Researcher: The target is a GntR family transcriptional regulator from Lachnospiraceae.

Target sequence: MLIEIDYRDKRPLYEQISGKIEELILCGVISADEALPSVRSLAMDLSINPNTIQKAYDALEQRGLCYSVTGRGRFAASADEVLPAKKREILDELDAVVDKAAKIGMTSAELIDRVSKKMTT

Starting minibinder: QEFWFKVIAFQLILKYQFLPLEEQERHIRKGYREEYARIRGTASKKELRQLKAVFEKALRIIKKRAQ

This is the structural model for those sequences.
């Protein structure tokens, strides 16, 4: 399977799974209103306890990344509805990193250069 | 199996997203051919169609992002 569980990652398994599905939704590879794989099907594919998949789907729904339709399963939310909040979240994290860098005397030029290099490789 | 094709396509988009569009397309098409070759001996016709559809969608995503 091409989804690999990273045992070095200290996060709970369900968070790792929900995070990967979130990425697929936000990038558009899973379209708005597309049915997510059933709990049973995904659990079999990953060789993971179905309860862990259920917990991952519950976490996605709490964050607004999917929704349930009784008797039909779970479906991806629209990336357009979720991306603005996610972008703000990322920029807040960036602000925190910039603050830390400033405290040790790193310059804006250093930070801009690093960002440019990361986004070209 | 279709879910896994989406994971592969996403990883290719992420890996090459900062290259010029033409190069991104080339890498995604190469990824499709490699995965097709890997599974063609065991995959159903439905799975091969799903693989193609997923990668065509990936090409649409990168083109839309380039706008």
């Amino acid at each position: 399977m091409l989804i690999e569980i990273d045992y070095r990652d200290k996060r709970p398994l369900y968070e790792q799974i929900s995070g990967k599905i979130e990425e697929l939704i936000l990038c558009g590879v899973i379209s708005a209103d597309e049915a997510l794989p059933s709990v049973r099907s995904l659990a079999m594919d990953l060789s993971i306890n179905p309860n862990t998949i259920q917990k991952a789907y519950d976490a996605l729904e709490q964050r607004g990344l999917c929704y349930s339709v009784t008797g039909r399963g779970r479906f991806a939310a629209s990336a357009d509805e979720v991306l603005p909040a996610k972008k703000r979240e990322i920029l807040d994290e960036l602000d925190a990193v910039v603050d830390k860098a400033a405290k040790i005397g790193m310059t804006s030029a250093e930070l801009i250069d690093r960002v440019s290099k990361k986004m070209t490789t | 199996q279709e879910f896994w094709f989406k994971v592969i396509a996403f990883q290719l988009i992420l890996k090459y997203q900062f290259l010029p569009l033409e190069e991104q397309e080339r890498h995604i098409r190469k990824g499709y051919r490699e995965e097709y070759a890997r599974i063609r001996g065991t995959a159903s016709k439905k799975e091969l169609r799903q693989l193609k559809a997923v990668f065509e969608k990936a090409l649409r995503i990168i083109k839309k992002r380039a706008q």

All structures and binding effects here are computational predictions, with no experimental measurements behind them.

The first round is I8L, in the binder's first helix, where I8 has no steady contact with the target. Is predicted binding increased, decreased or unchanged?

Modeller: Essentially unchanged. Leucine makes no lasting contact either, which probably explains why the swap matters so little. The starting design remains the parent, the best design so far, on which the next variant is built.

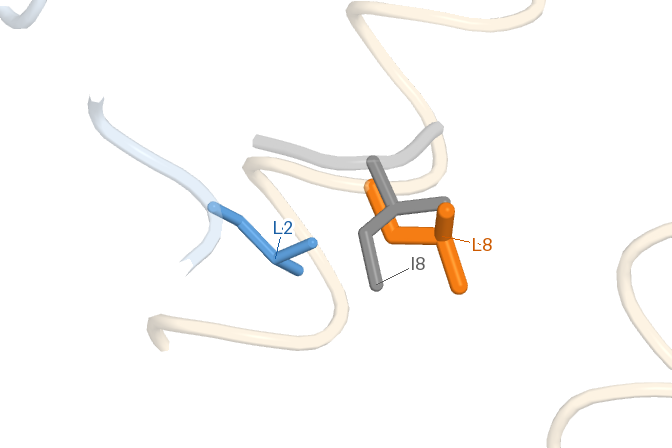
I8L near target L2, with the old side chain in gray, the new one in orange and the target's residues in blue. Throughout, dashed lines are the polar contacts of just the one model drawn; only those that persist from model to model count as bonds in the text.

Researcher: Binder F3 rests against target I3, I21, L24, P37 and L42. Binder K57, in the third helix, hydrogen-bonds to target S31 and forms a salt bridge with E34. What would you expect from F3T with K57H?

Modeller: Expect much weaker binding. The variant has no reliable placement on the target. Threonine probably cannot fill that hydrophobic patch, and histidine is shorter than lysine and mostly uncharged, but either substitution could be responsible.

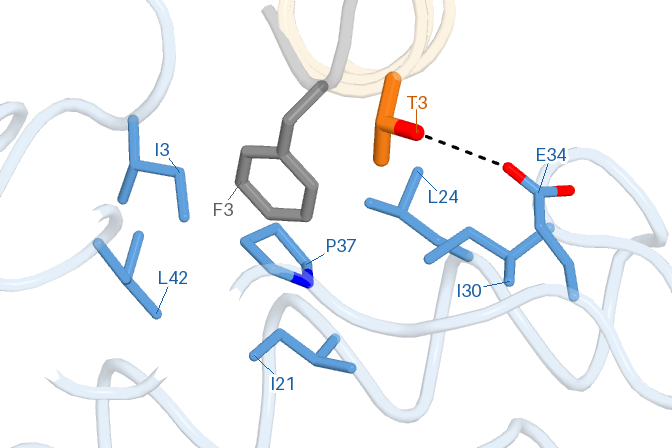
F3T among target I3, I21, L24, I30, E34, P37 and L42.

Researcher: Is K57E with R65K favourable? Binder K57 has those links to target S31 and E34, while binder R65, further along the same helix, only grazes target C27.

Modeller: No, the pair is predicted to be strongly unfavourable, and no dependable binding arrangement emerges. Glutamate would put a negative charge beside target E34, so repulsion is plausible, though I cannot separate its effect from that of R65K.

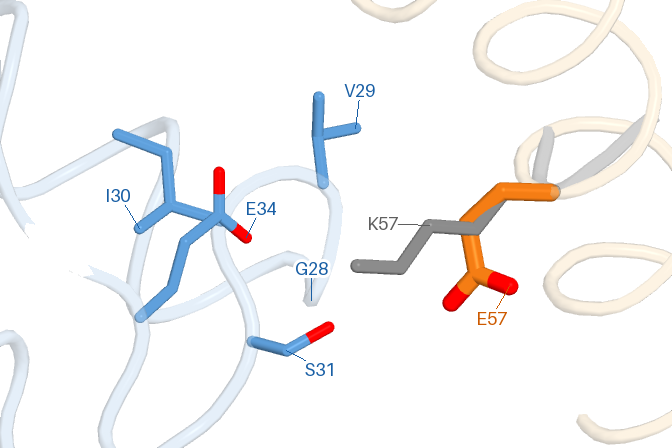
K57E laid onto the parent's pose, beside target G28, V29, I30, S31 and E34.

Researcher: R65F alone replaces the arginine that grazes target C27. How would you classify its effect?

Modeller: Predicted binding is decreased, and the binder's position becomes uncertain. Such a marginal contact does not explain the loss. Arginine might contribute through its charge or its tendency to support a helix.

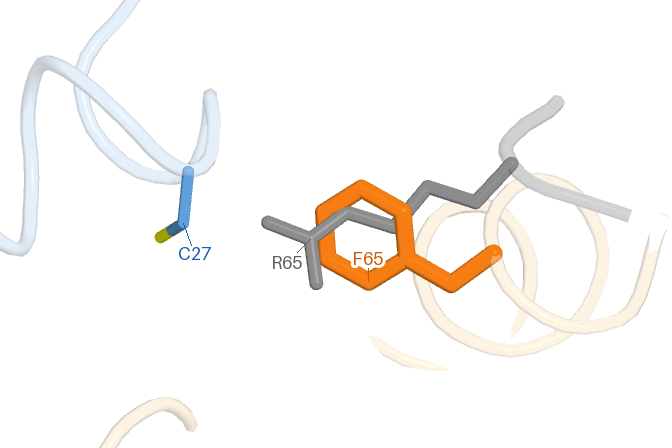
R65F beside target C27.

Researcher: Binder F18, in the loop after the first helix, lies against target M119 and T120. What should F18H do?

Modeller: Expect weaker binding, with no well-defined pose. Histidine keeps a ring but is smaller and more polar, so it probably makes a poorer partner for the target's methionine.

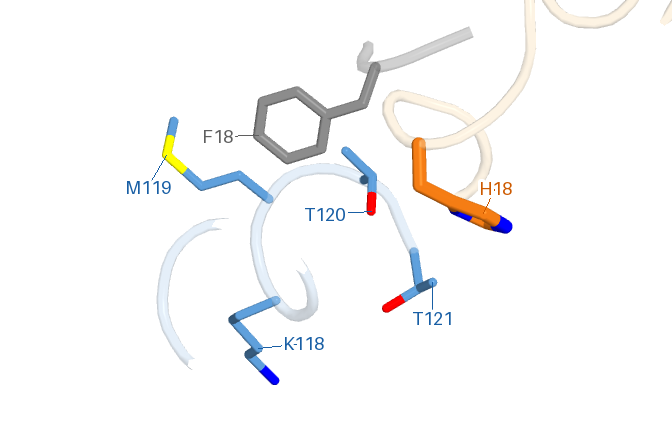
F18H beside target K118, M119, T120 and T121.

Researcher: Would F18M be favourable at that same contact with target M119 and T120?

Modeller: No, the prediction is unfavourable, and the new contacts cannot be placed with confidence. Methionine is hydrophobic but flexible. Taken with histidine, this suggests that the site prefers a side chain that is both nonpolar and flat.

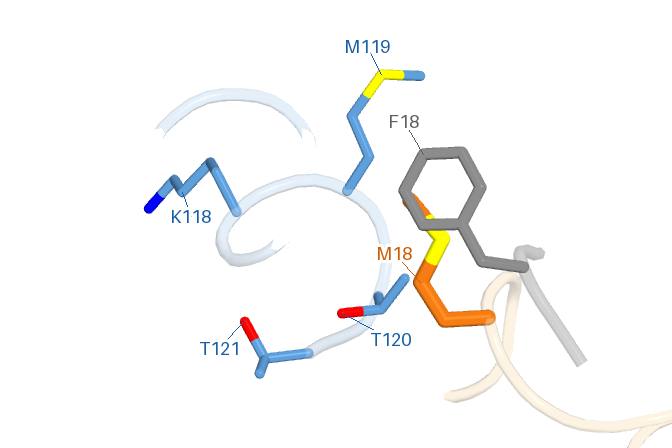
F18M beside target K118, M119, T120 and T121.

Researcher: Binder W4, in the first helix, touches target M1, L2, I3, D45 and L46. Classify the effect of W4R.

Modeller: Predicted binding is increased, and this variant becomes the parent. Yet R4 holds no steady contact, and binder V7 loses its contact with target I3, so the contacts do not explain the gain. Perhaps the bulky tryptophan fits awkwardly despite all that it touches.

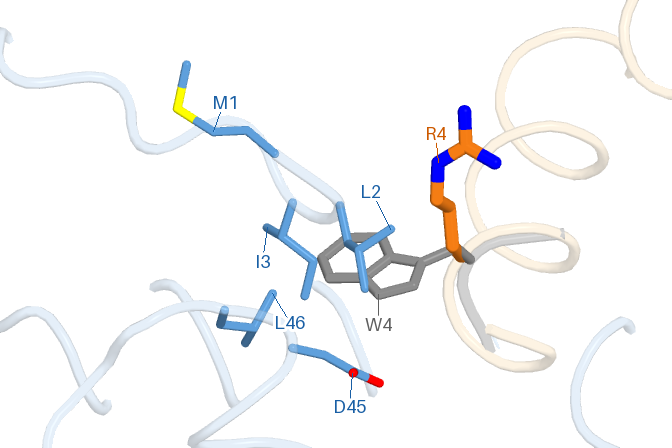
W4R near target M1, L2, I3, D45 and L46.

Researcher: On that new parent, what would you expect from F3Y? The phenylalanine sits among target I3, I21, L24, P37 and L42.

Modeller: Expect far weaker binding, with no convincing bound arrangement. Tyrosine adds only a hydroxyl, but this hydrophobic patch may offer it neither room nor a hydrogen-bond partner. Burying a polar group without a partner is generally costly.

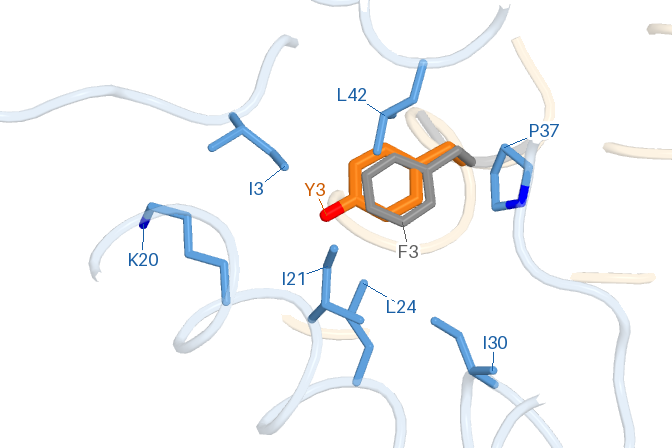
F3Y among target I3, K20, I21, L24, I30, P37 and L42.

Researcher: Binder K6 lies against target V29 and forms a salt bridge with E34, while binder L19, in a loop, has no stable target contact. Is K6V with L19P favourable?

Modeller: No, it is modelled as very unfavourable, and the binder finds no clear placement. Valine cannot keep the salt bridge, and proline could distort the loop next to binder F18. Either or both may account for the loss.

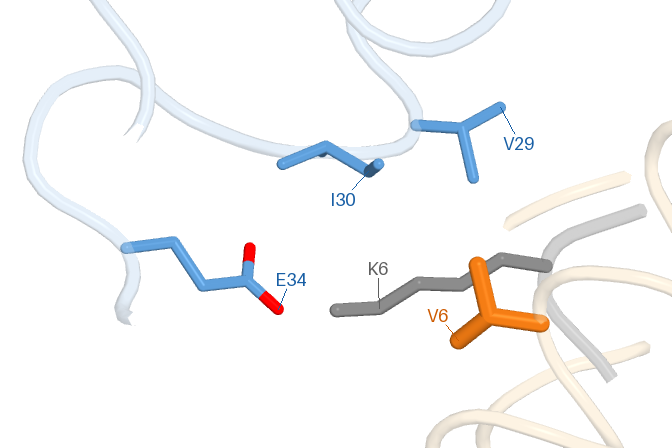
K6V beside target V29, I30 and E34.

Researcher: F18H comes up again, now on the parent carrying R4, where F18 still meets target M119 and T120. Increased, decreased or unchanged?

Modeller: Decreased, in the prediction. This time histidine can be placed, but it only brushes target T120 and T121, and the M119 contact is gone. That supports the idea that a nonpolar ring holds this loop against the methionine.

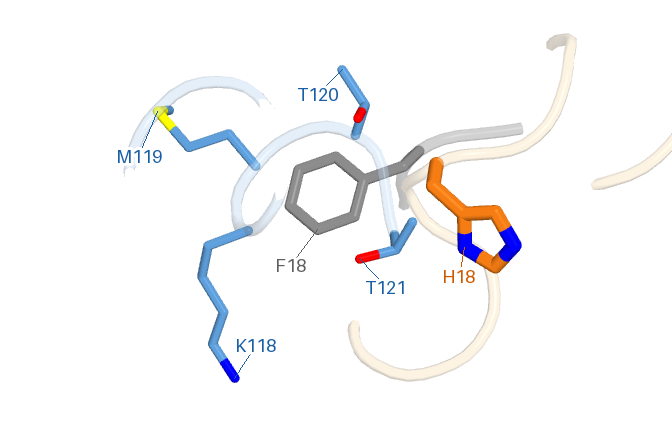
F18H near target K118, M119, T120 and T121.

Researcher: What would you expect from K6A alone, replacing the lysine that contacts target V29 and E34?

Modeller: Weaker binding is expected. Alanine only skims target L24, V29 and I30, and the salt bridge disappears. Elsewhere, binder F3 gains contact with target I30, binder V7 meets target L2, and binder K57 hydrogen-bonds to the backbone of target V29. These apparently do not make up for the lysine's charge and reach.

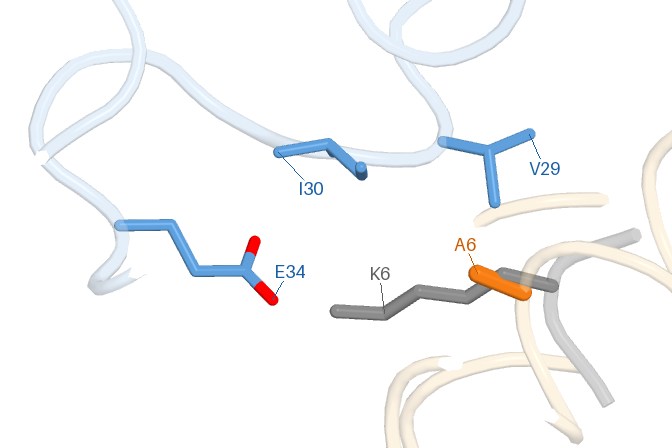
K6A beside target V29, I30 and E34.

Researcher: Binder Q1 lightly touches target D45, and binder I61, in the third helix, sits against target G28 and V29. Is Q1N with I61L a favourable change?

Modeller: No, it is computed to be unfavourable. Binder N1 makes a backbone hydrogen bond to target D45, and L61 keeps the isoleucine's partners. Binder K57 trades its packing against target V29 for a hydrogen bond to that residue's backbone. The third helix may sit differently, but neither substitution can be singled out.

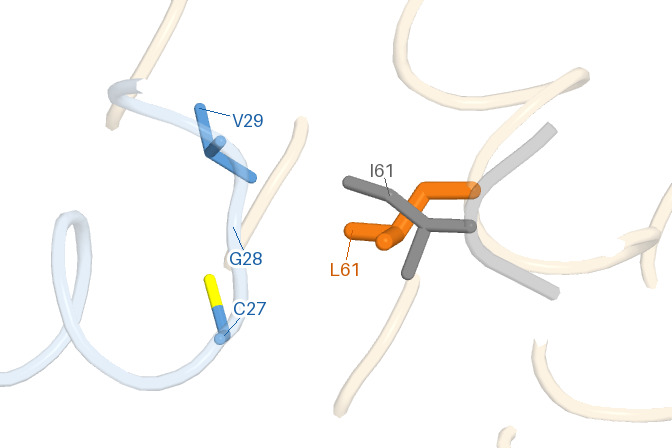
I61L beside target C27, G28 and V29.

Researcher: Classify R65V, at the position where arginine makes only glancing contact with target C27.

Modeller: Predicted binding is sharply decreased, with no trustworthy pose. Again the contacts do not account for it. Both valine and phenylalanine remove a positive charge and favour helices less than arginine does, so either property might matter.

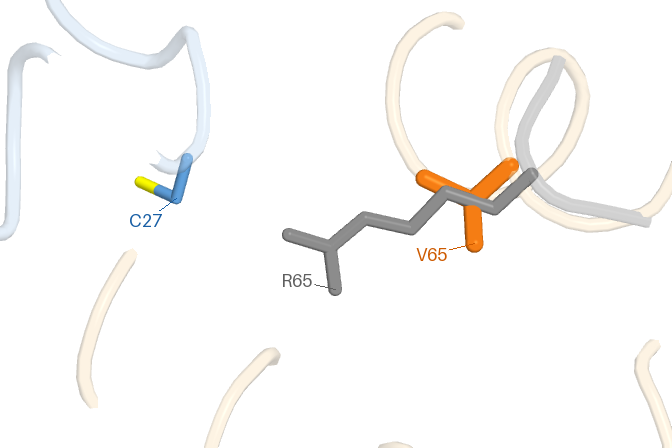
R65V beside target C27.

Researcher: Binder F10, in the first helix, presses against target E23, L24 and C27. What would you expect from F10L?

Modeller: Expect much stronger binding, and this becomes the parent, carrying W4R and F10L. Leucine keeps the same partners, while binder F3 gains target L46 and binder K57 gains a hydrogen bond to the backbone of target V29. The smaller side chain may let the whole binder settle more snugly, which would explain changes so far from the substitution.

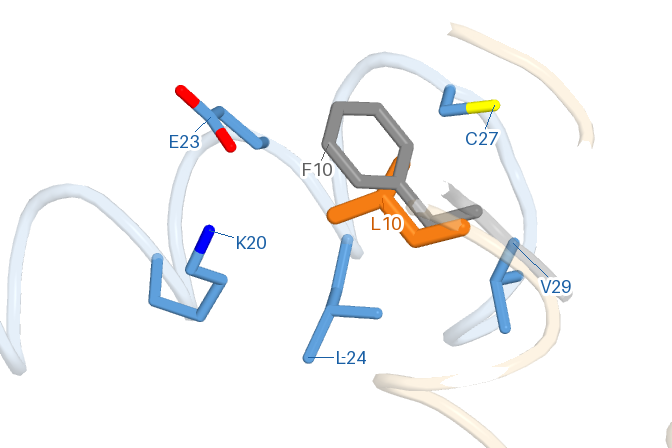
F10L among target K20, E23, L24, C27 and V29.

Researcher: Is I8L favourable on this parent? Binder I8 still has no consistent target contact.

Modeller: It is predicted to be neutral, so I8 stays. Leucine also remains out of contact. Binder R4 gains a salt bridge with target D45 and binder V7 touches target I3, but these extra contacts bring no clear benefit.

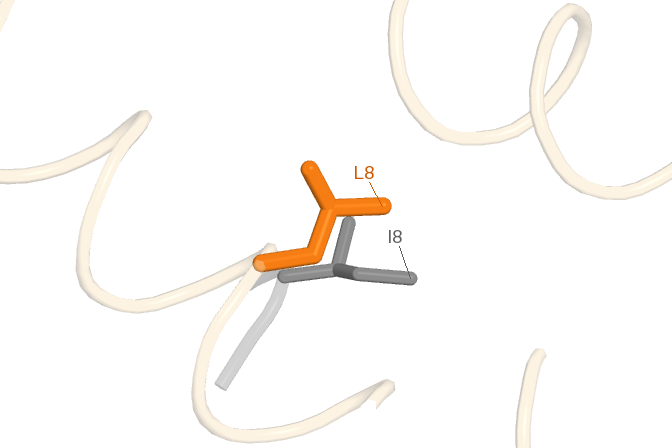
I8L, with no target residue close enough to be drawn.

Researcher: In the current parent, binder R4 leans on target L2. How would you classify R4Y?

Modeller: Predicted binding is about unchanged, and the parent keeps R4. Tyrosine also rests on target L2. The position seems to need no positive charge and to accept an aromatic ring smaller than tryptophan's.

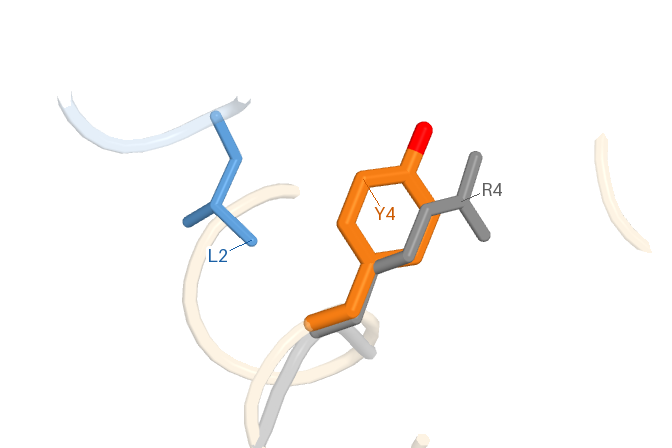
R4Y beside target L2.

Researcher: Binder Q1 now makes a backbone hydrogen bond to target D45, and binder L14, in the first helix, just reaches target E23. What would you expect from Q1S with L14F?

Modeller: Expect stronger binding, and both substitutions pass into the parent. Binder S1 hydrogen-bonds to target D45, binder F14 lies against target E23 and C27, and binder R4 gains packing and a salt bridge with target D45. The ring may cover more surface while serine helps organize the polar contacts, but their contributions cannot be separated.

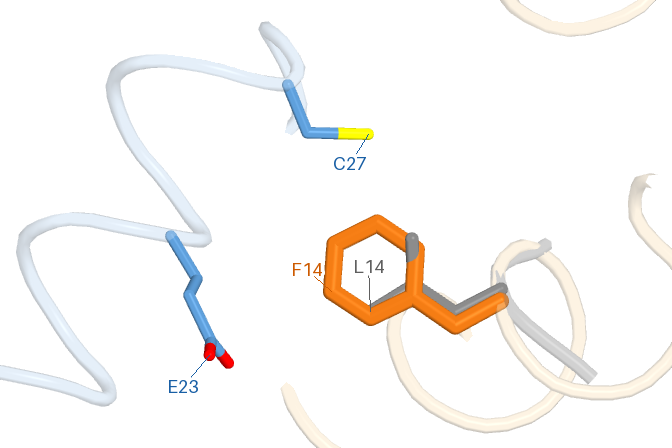
L14F beside target E23 and C27.

Researcher: Binder I13, also in the first helix, sits against target C27. Is I13W favourable?

Modeller: No, it is predicted to be highly unfavourable, leaving no reliable picture of the complex. Binder L10 and F14 already surround target C27 along with I13, so there is probably too little room for tryptophan.

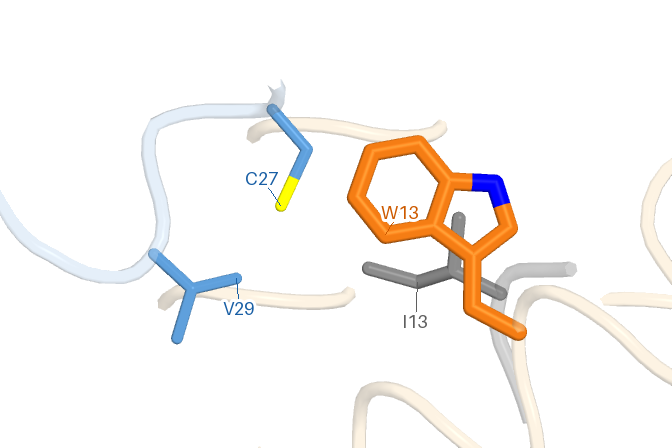
I13W beside target C27 and V29.

Researcher: Binder R4 touches target L2 and D45, with a salt bridge to D45 and a hydrogen bond to its backbone. Classify R4K.

Modeller: Modelled binding is roughly unchanged, so the parent stands. Lysine loses the contact with target L2 but keeps the same kinds of interaction with D45, presumably because it too is long and positively charged.

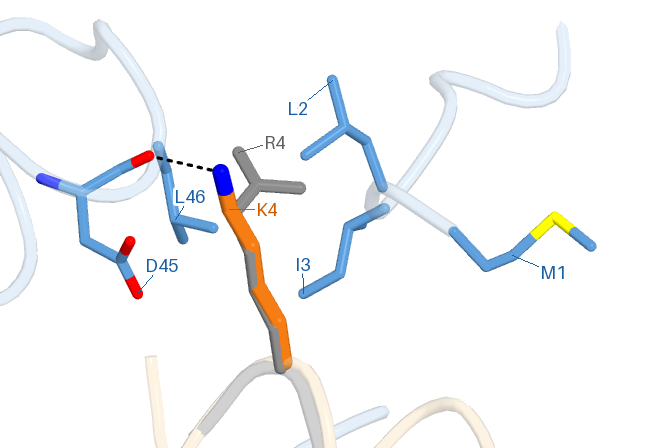
R4K near target M1, L2, I3, D45 and L46.

Researcher: Which design ranks best overall?

Modeller: The one carrying Q1S, W4R, F10L and L14F. Its predicted binding ranks far above that of the start, and its interface is modelled with confidence.

Final sequence: SEFRFKVIALQLIFKYQFLPLEEQERHIRKGYREEYARIRGTASKKELRQLKAVFEKALRIIKKRAQ

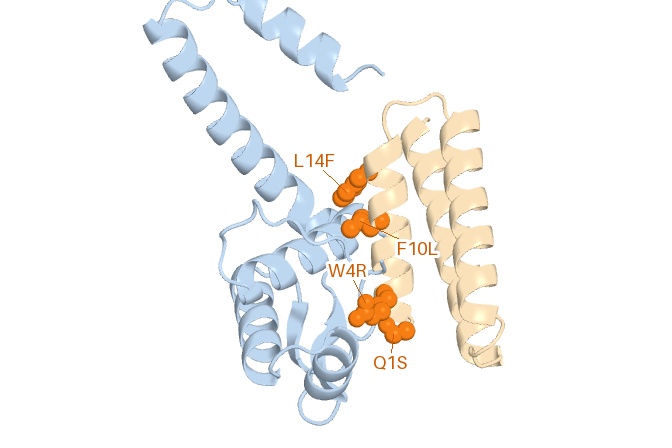
The whole final complex, with the target in pale blue, the binder in pale orange and the side chains that differ from the start as orange spheres.

Researcher: What does this target want from a binder?

Modeller: The predictions favour a hydrophobic face on the first helix with carefully matched side-chain sizes. Phenylalanine at binder position 3 suits target I21, L24, L42 and L46. At position 10, leucine does much better than phenylalanine against target E23, L24 and C27. Binder I13, F14 and I61 complete the packing around target C27, although the benefit of F14 is seen only together with S1. In the loop, binder position 18 prefers phenylalanine against target M119 and T120.

They also favour polar partners around that face. Binder K6 and K57 pair with target E34, with the cleaner evidence for K6, since K57 is only ever changed alongside another residue. Binder S1 and R4 engage target D45, though lysine or tyrosine serves about as well at position 4. Position 8 accepts isoleucine or leucine.

On the binder, the predictions argue against tryptophan at 4 or 13, tyrosine at 3, alanine at 6, and histidine or methionine at 18. They also favour keeping R65 over phenylalanine or valine, even though it hardly meets the target.